Mutations in a minibinder designed against a Planctomycetales oxidoreductase molybdopterin-binding domain

The starting design was an 83-residue helical minibinder modelled against an oxidoreductase molybdopterin-binding domain-containing protein from Planctomycetales, whose sequence here may represent a single domain. All structures and effects on binding came from computation, and none was measured experimentally.

Target sequence: MSCDVLVKVDGEVERPLELTFDDLVEIASQFQIADVSQYDSRRPGGAVTLIGLLELAQARPTARHLGLHAAADDFHASIPLEPVRERAFVIYRLDGKSLQASNGGPVRFFIPDHAACHTDEIDECANVKFIDHIELTAEPGYDNRPQDEAAHEALHRNQQSS

Starting design: QLEPLAPMSPEERARTRAERAERFRRALAEARALVRAGQPGSPRARELLAEMRELAAYSNSLASVLRYLRPYFPWLPPEVFDV

Here is the predicted structure of the unmutated complex.
Amino acid sequence: MSCDVLVKVDGEVERPLELTFDDLVEIASQFQIADVSQYDSRRPGGAVTLIGLLELAQARPTARHLGLHAAADDFHASIPLEPVRERAFVIYRLDGKSLQASNGGPVRFFIPDHAACHTDEIDECANVKFIDHIELTAEPGYDNRPQDEAAHEALHRNQQSS
Amino acid sequence: QLEPLAPMSPEERARTRAERAERFRRALAEARALVRAGQPGSPRARELLAEMRELAAYSNSLASVLRYLRPYFPWLPPEVFDV
Repeated sequence: MSCDVLVKVDGEVERPLELTFDDLVEIASQFQIADVSQYDSRRPGGAVTLIGLLELAQARPTARHLGLHAAADDFHASIPLEPVRERAFVIYRLDGKSLQASNGGPVRFFIPDHAACHTDEIDECANVKFIDHIELTAEPGYDNRPQDEAAHEALHRNQQSS
Repeated sequence: QLEPLAPMSPEERARTRAERAERFRRALAEARALVRAGQPGSPRARELLAEMRELAAYSNSLASVLRYLRPYFPWLPPEVFDV
């Protein structure tokens, strides 16, 4: 169980990663955040910085976008990398253990201050839960996040069917 | 059906997602009806929001829809819609 790959990191990298819980724990201490709640009191758990993952994978200069994939949830986001490179965390542990699904496991993406990214492509929906794959791409990738129009259509459809 | 002690298959995961989405849609429809009836702060409306939050905790898509609902309940703290 503890030997299972929790998250893959691949794409525009020199060193594709398949990280277990122990691998995430072993990432250098300067990239470890012991308690994310110091940045947002609503978010418990421990994380690694995105910078730490990018350095470990040896991300290429051509990596301009970040694909966040939650296959078990059929949810995929593609966001520009540069605005989040130095802000984002990947939450992977709680109470000394791997992150359970009820807490957004196996890993959960977190951007502490969305407004500072200054782009509509990065919103609260980019804090993807249940991530099993982080993909670095040269161009924007697959993104199936609900749009405001899709949510509005769902609300309108419910009114009509009643 | 989900097994509490075993991992879900892809088919079981898809079924569970569909079931959660359907429950969410029903809760949303009733919540909207209460808003239209002038009862957005009623105990039933609060119960429906709690159910929608619970369902959205298991789904990135439902969490997105829940956040979109924030403007319709401006008296509630923003964290109610953040799961």

The binder's helix 3 lay along the target, with N60 hydrogen bonded to target D73 and K129, S64 against target P146, R67 paired with target E124, and Y68 on the target helix spanning D148 to L155. The backbone of A56 and A57 in helix 2 also bonded to target K129. From helix 1, R13 and R17 reached target A72, R17 also met target D73, and R32 touched target Q159. In the binder's tail, E79 lay against target R42, and D82 formed salt bridges with target R42 and R43 while sitting near the like-charged target E124. Mutations below always refer to the binder, and each variant was made from, and compared with, the best design so far.

(1) N60Y and S61Y were introduced together in helix 3. N60 had hydrogen bonded to target D73 and K129 and rested on target F75, which S61 only grazed. With these mutations, the binder was predicted to grip the target far worse. No reliable pose emerged, and the pair was dropped. Adjacent tyrosines may have been too bulky for this site, although their effects could not be separated.

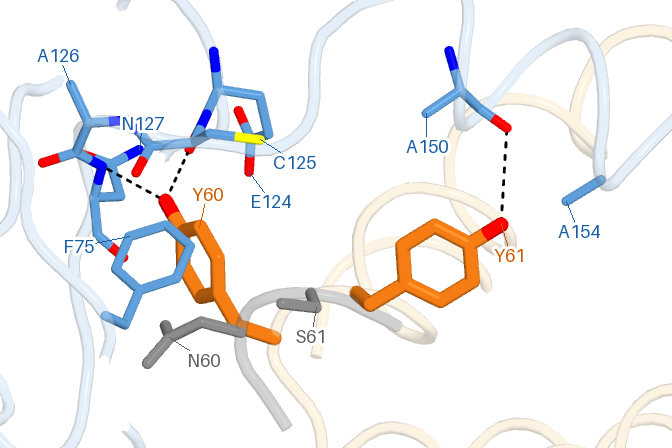
N60Y and S61Y with target residues including F75, E124, C125 and N127; in all close-ups the old side chain is gray, the new one orange and the target's residues blue. Each close-up shows one of several predicted models, with close polar atoms joined by dashes; only those that persist from model to model count as bonds in the text.

(2) R13L replaced a helix 1 arginine that lay against target A72. Compared with the starting design, the computed outcome was flat for binding, and the mutation was not kept. Leucine only brushed target A72, which suggested that close contact here contributed little.

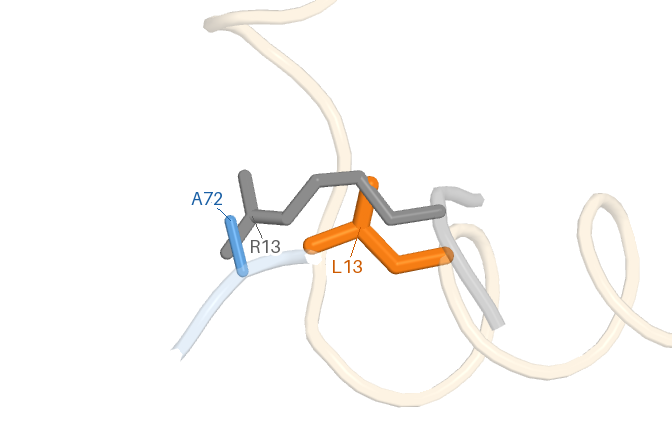
R13L beside target A72.

(3) L69Y altered a helix 3 leucine in marginal contact with target L155. This change did not appreciably alter the binder's predicted affinity and was set aside. The tyrosine hydrogen bonded to target E153, but an exposed bond of this kind competes with water and may have offered little net gain.

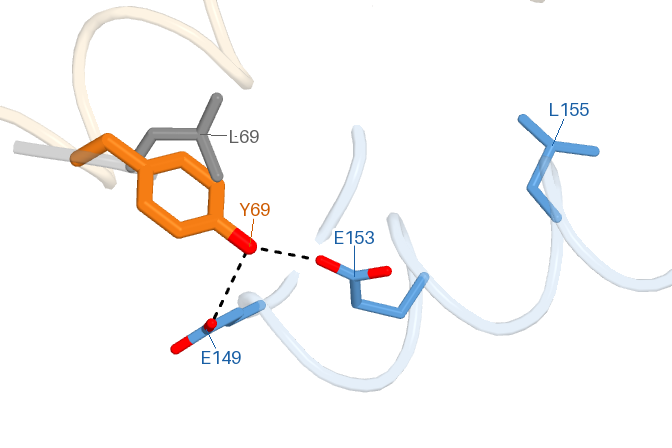
L69Y with target E149, E153 and L155.

(4) A56L enlarged a helix 2 residue whose backbone bonded to target K129. Predicted binding after this mutation was greatly reduced, and alanine was retained. The model no longer settled on a dependable pose. Because leucine can make the same backbone bond, its bulk was the likelier problem, perhaps through disturbing the binder's own packing.

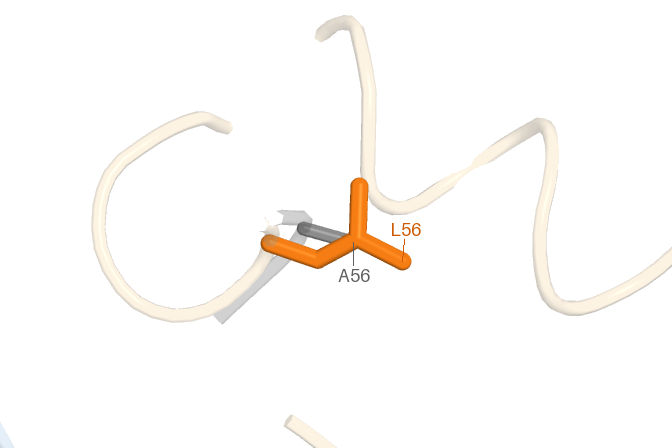
A56L, with no target residue close enough to be drawn.

(5) R36V removed a helix 1 arginine that skimmed target Q159, while N60H replaced the asparagine bonded to target D73 and K129. The pair tended to worsen computed binding and was discarded. V36 made no steady contact. H60 preserved the hydrogen bonds and also reached target V128 and F130, but the pose shifted and binder Y68 left target A151. Fitting the larger ring may have displaced helix 3, though R36V could also have contributed.

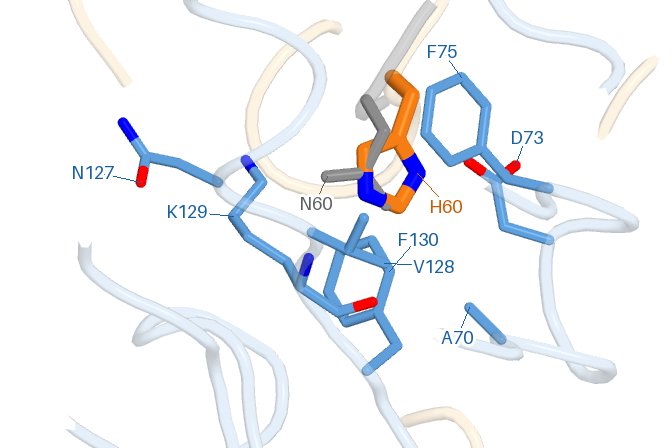
N60H with target residues including D73, F75, V128, K129 and F130.

(6) A57G removed the methyl group from another helix 2 residue whose backbone bonded to target K129. The variant was predicted to hold the target about as well as the starting design, which remained in place. Glycine made only faint contact with target K129 and F130, so this particular backbone bond appeared dispensable.

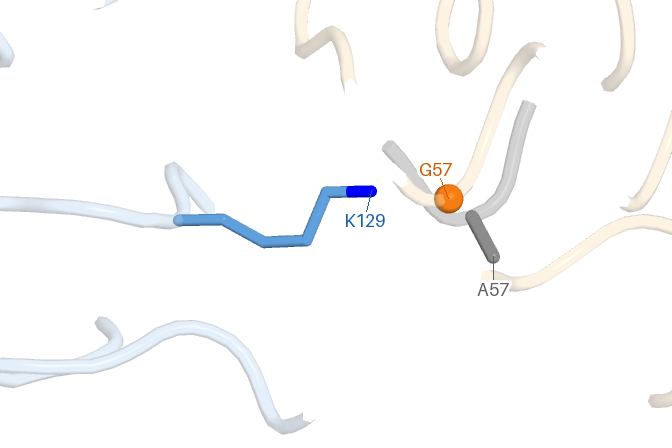
A57G beside target K129.

(7) A29Y changed a helix 1 residue that grazed target N158, and Y68H changed the helix 3 tyrosine resting on target D148, A151, H152 and L155. The computed outcome was neutral for binding, and neither mutation was kept. Y29 found no stable partner, H68 only brushed target D148 and L155, and binder R36 came against target N158. Either the tyrosine's packing mattered little or the new contact offset its loss.

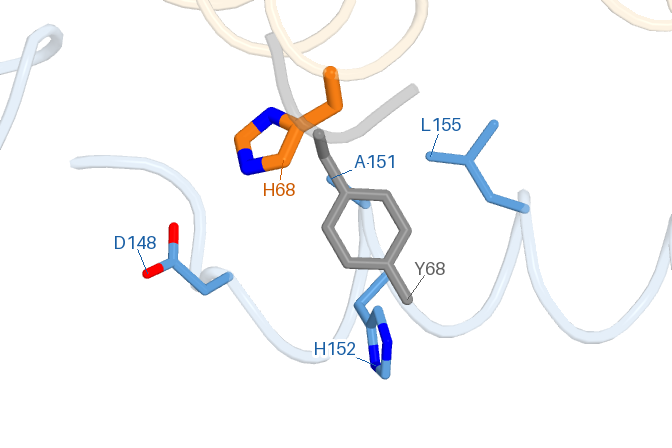
Y68H with target D148, A151, H152 and L155.

(8) S61R lengthened a helix 3 serine that had scarcely reached target D73, F75 and P146. This change increased the binder's predicted affinity, and the variant became the best design so far. The arginine lay against target F75 and hydrogen bonded to the backbone of target N144. It probably filled space that serine had left empty, with its aliphatic portion covering the aromatic ring.

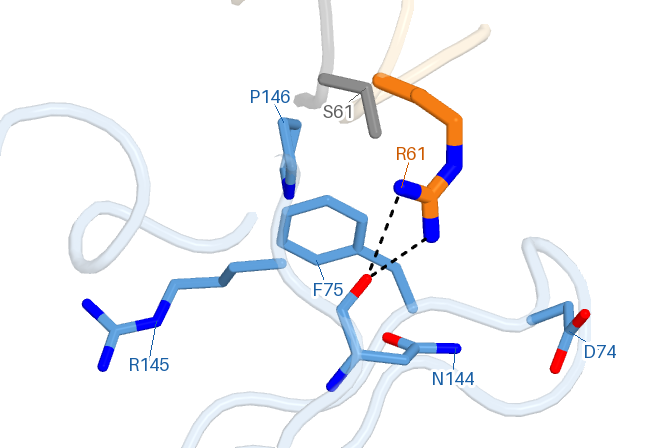
S61R with target D74, F75, N144, R145 and P146.

(9) R32L replaced a helix 1 arginine then resting on target L155, and R61P replaced the arginine contacting target F75 and N144. Binding after these mutations was reduced in the model, so both arginines stayed. L32 met target L155 and N158, and P61 met target F75 and P146 without the hydrogen bond. The pose moved, bringing binder R53 near the like-charged target R42. Proline may have strained helix 3, but its effect was not isolated from that of R32L.

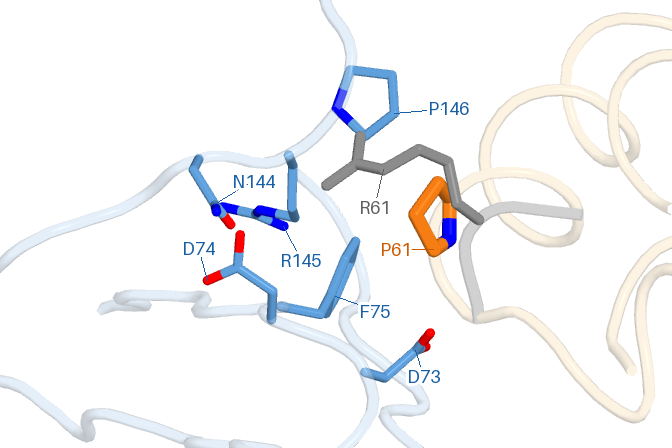
R61P with target residues including F75, N144 and P146.

(10) S64Y and V65I altered neighbouring helix 3 positions. S64 had been only lightly touching target C125 and P146, and V65 had no steady target contact. The pair improved predicted binding and was carried forward with S61R as the best design so far. Y64 packed against target C125, P146 and A151 and hydrogen bonded to target D148, including its backbone, while I65 remained out of contact. Tyrosine plausibly suited this nonpolar patch with its polar edge, although a contribution from V65I was not excluded.

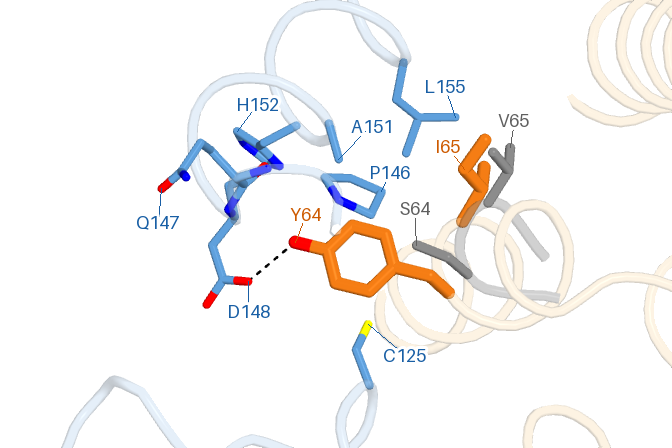
S64Y and V65I with target residues including C125, P146, D148 and A151.

(11) P7G, in the N-terminal loop, and Y72L, in helix 3, changed binder residues that lacked steady target contacts. With both, the modelled grip on the target was about the same, and neither was adopted. The new residues also stayed clear of the target, consistent with tolerant positions outside the interface.

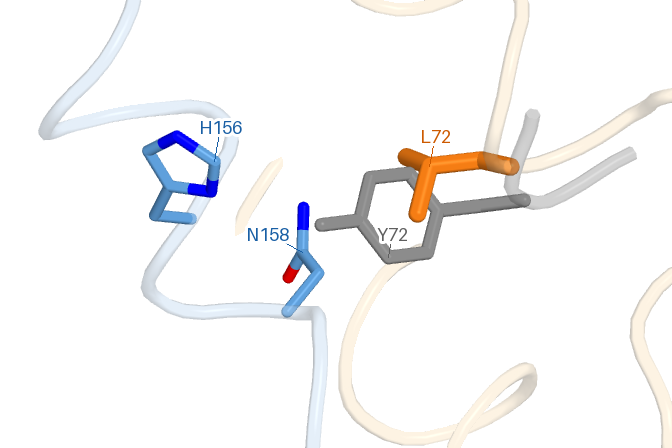
Y72L with target H156 and N158.

(12) R53K, in helix 2, and W75F, in the loop after helix 3, were conservative mutations of binder residues with no lasting target contact. The computed outcome was strongly negative for binding, and the pair was dropped. Neither new residue engaged the target, but binder R67 and R70 now lay near target R43 and R42, respectively. These like-charge approaches may have reflected an indirect change in the binder's shape.

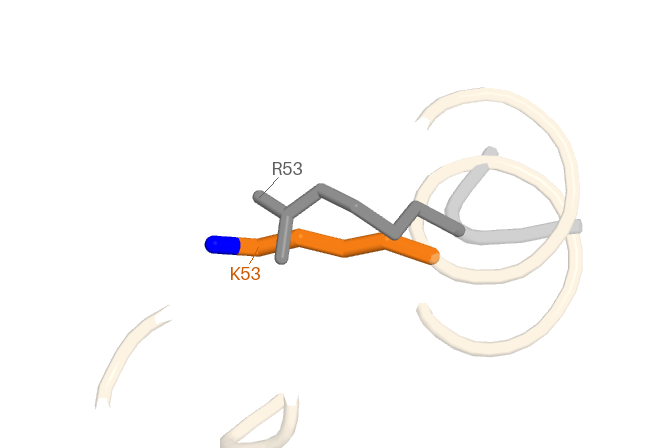
R53K, with no target residue near enough to be drawn.

(13) R61V replaced the arginine that lay on target F75 and P146 and bonded to target N144, while L69S replaced a leucine grazing target L155. Together they left predicted affinity essentially unaltered and were not kept. S69 made no steady contact, and V61 retained the packing without the hydrogen bond. Covering target F75 and P146 therefore seemed more important than bonding to target N144.

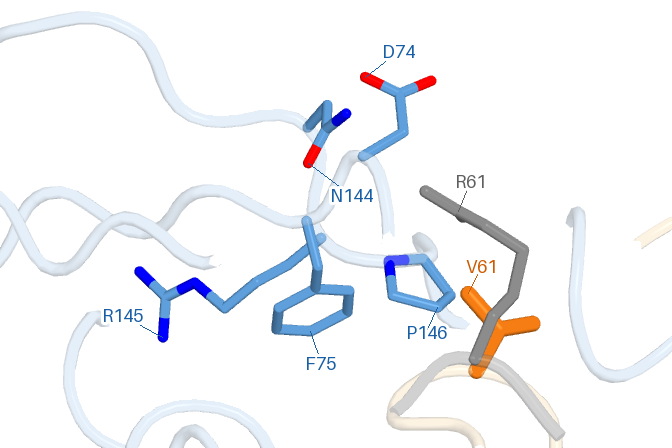
R61V with target residues including F75, N144 and P146.

(14) D82Q neutralized the tail aspartate that formed salt bridges with target R42 and R43. Predicted binding afterwards was reduced, and aspartate was retained. Glutamine hydrogen bonded to target E124 instead, binder V83 lost its backbone bond to target K129, and binder R67 approached the like-charged target R108. A neutral amide apparently could not substitute for a negative charge beside the target's arginines.

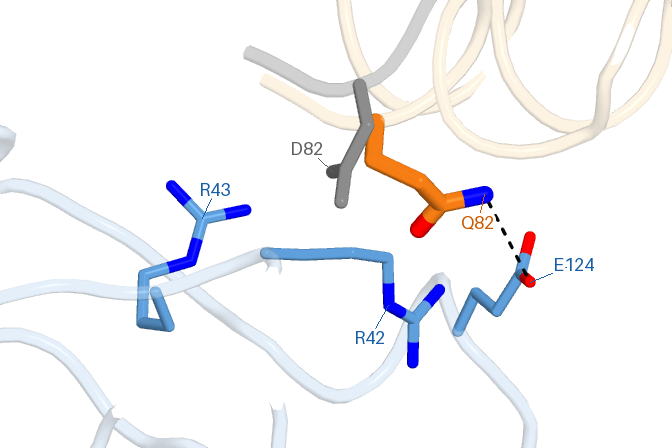
D82Q with target R42, R43 and E124.

(15) W75F was next made alone, at a binder loop position without steady target contact. It tended to weaken computed binding and was discarded. The phenylalanine likewise stayed off the target, and the contacts gave no clear explanation, although binder R32 came near target R157. The tryptophan may have supported the binder's fold. The larger loss in variant 12 hinted that R53K had added a cost there.

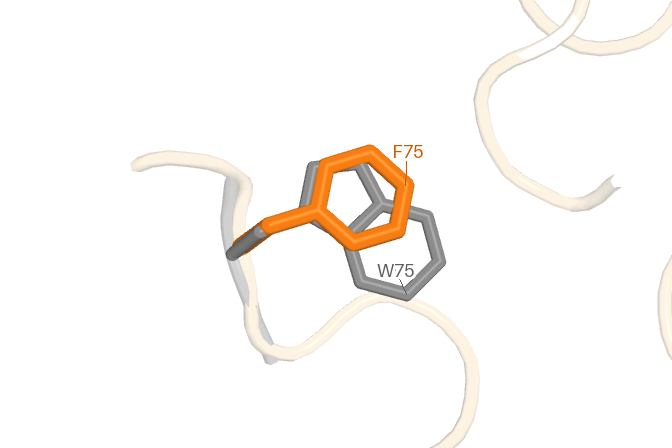
W75F, with the old binder laid onto the new pose and no target residue close enough to be drawn.

(16) L5G removed an N-terminal loop leucine that lay on target A72 and D73. N60G removed the asparagine bonded to target D73 and K129 and packed against target F75 and F130. The resulting binder was predicted to hold the target much more weakly and was not kept. No trustworthy pose was found. Stripping both side chains from around target D73, while adding flexibility, may have removed an anchor, but neither mutation was tested alone.

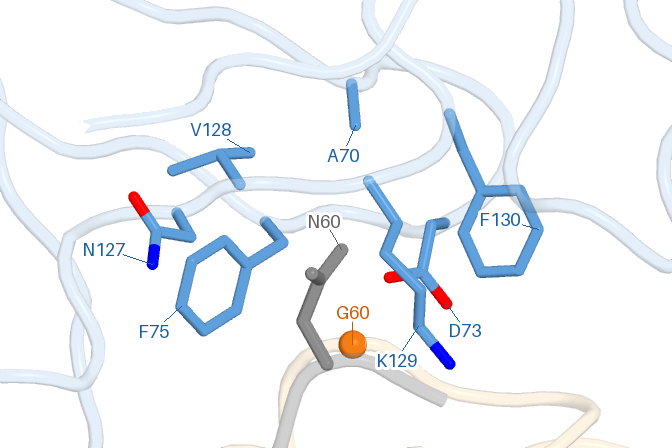
N60G with target residues including D73, F75, K129 and F130.

(17) Y64S reverted the tyrosine that contacted target C125, P146, D148 and A151, while V80E changed a tail residue with no steady contact. Against the best design so far, the computed outcome was negative for binding, and the pair was dropped. S64 still touched target C125 and P146 but lost target A151 and the bonds to target D148, and E80 found no partner. This supported a role for the tyrosine, with V80E as a possible confounder.

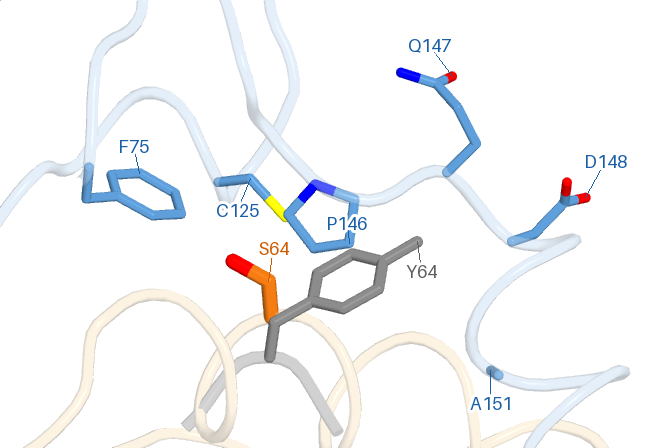
Y64S with target residues including C125, P146, D148 and A151.

(18) R17H changed the helix 1 arginine that bonded to the backbone of target A72 and lay on target D73. Y64K replaced the tyrosine spanning target C125, P146, D148 and A151. These changes sharply decreased predicted affinity and were not kept. H17 preserved the arginine's contacts. K64 formed salt bridges with target D123 and D148 but lost target A151, and binder V83 lost its backbone bond to target R108. Charge pairing may have been a poor substitute for aromatic packing, although R17H could have shared the cost.

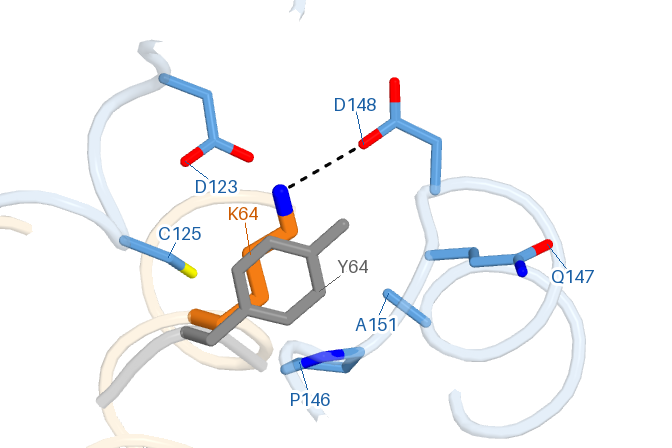
Y64K with target residues including D123, C125, P146 and D148.

The best design overall was variant 10, which carried S61R, S64Y and V65I. It had a confidently modelled interface and was predicted to bind far better than the starting design.

Final design: QLEPLAPMSPEERARTRAERAERFRRALAEARALVRAGQPGSPRARELLAEMRELAAYSNRLAYILRYLRPYFPWLPPEVFDV

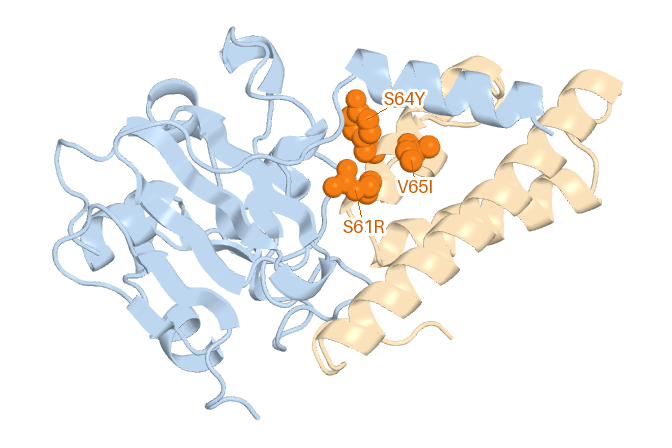
The final complex, with the target pale blue, the binder pale orange and the side chains that differ from the start as orange spheres.

Overall, the predictions favored an interface carried by the binder's helix 3. They favored asparagine at position 60, bonded to target D73 and K129, since every variant replacing it fared worse, though always alongside another mutation. Position 61 appeared to need a side chain that covered target F75 and P146, with arginine or valine serving. At position 64, tyrosine was preferred, covering target C125, P146 and A151 while bonding to target D148. In the tail, a negative charge at position 82 suited target R42 and R43. Binder positions 7, 13, 57, 69 and 72 tolerated the substitutions tried.

The predictions argued against added bulk at binder position 56, paired tyrosines at 60 and 61, and replacing binder W75 with phenylalanine despite its lack of target contact. More tentatively, they disfavored proline at 61 and serine or lysine at 64. A new hydrogen bond or salt bridge did not by itself ensure better predicted binding, and the gains came with side chains that filled space along the target surface around F75 and P146.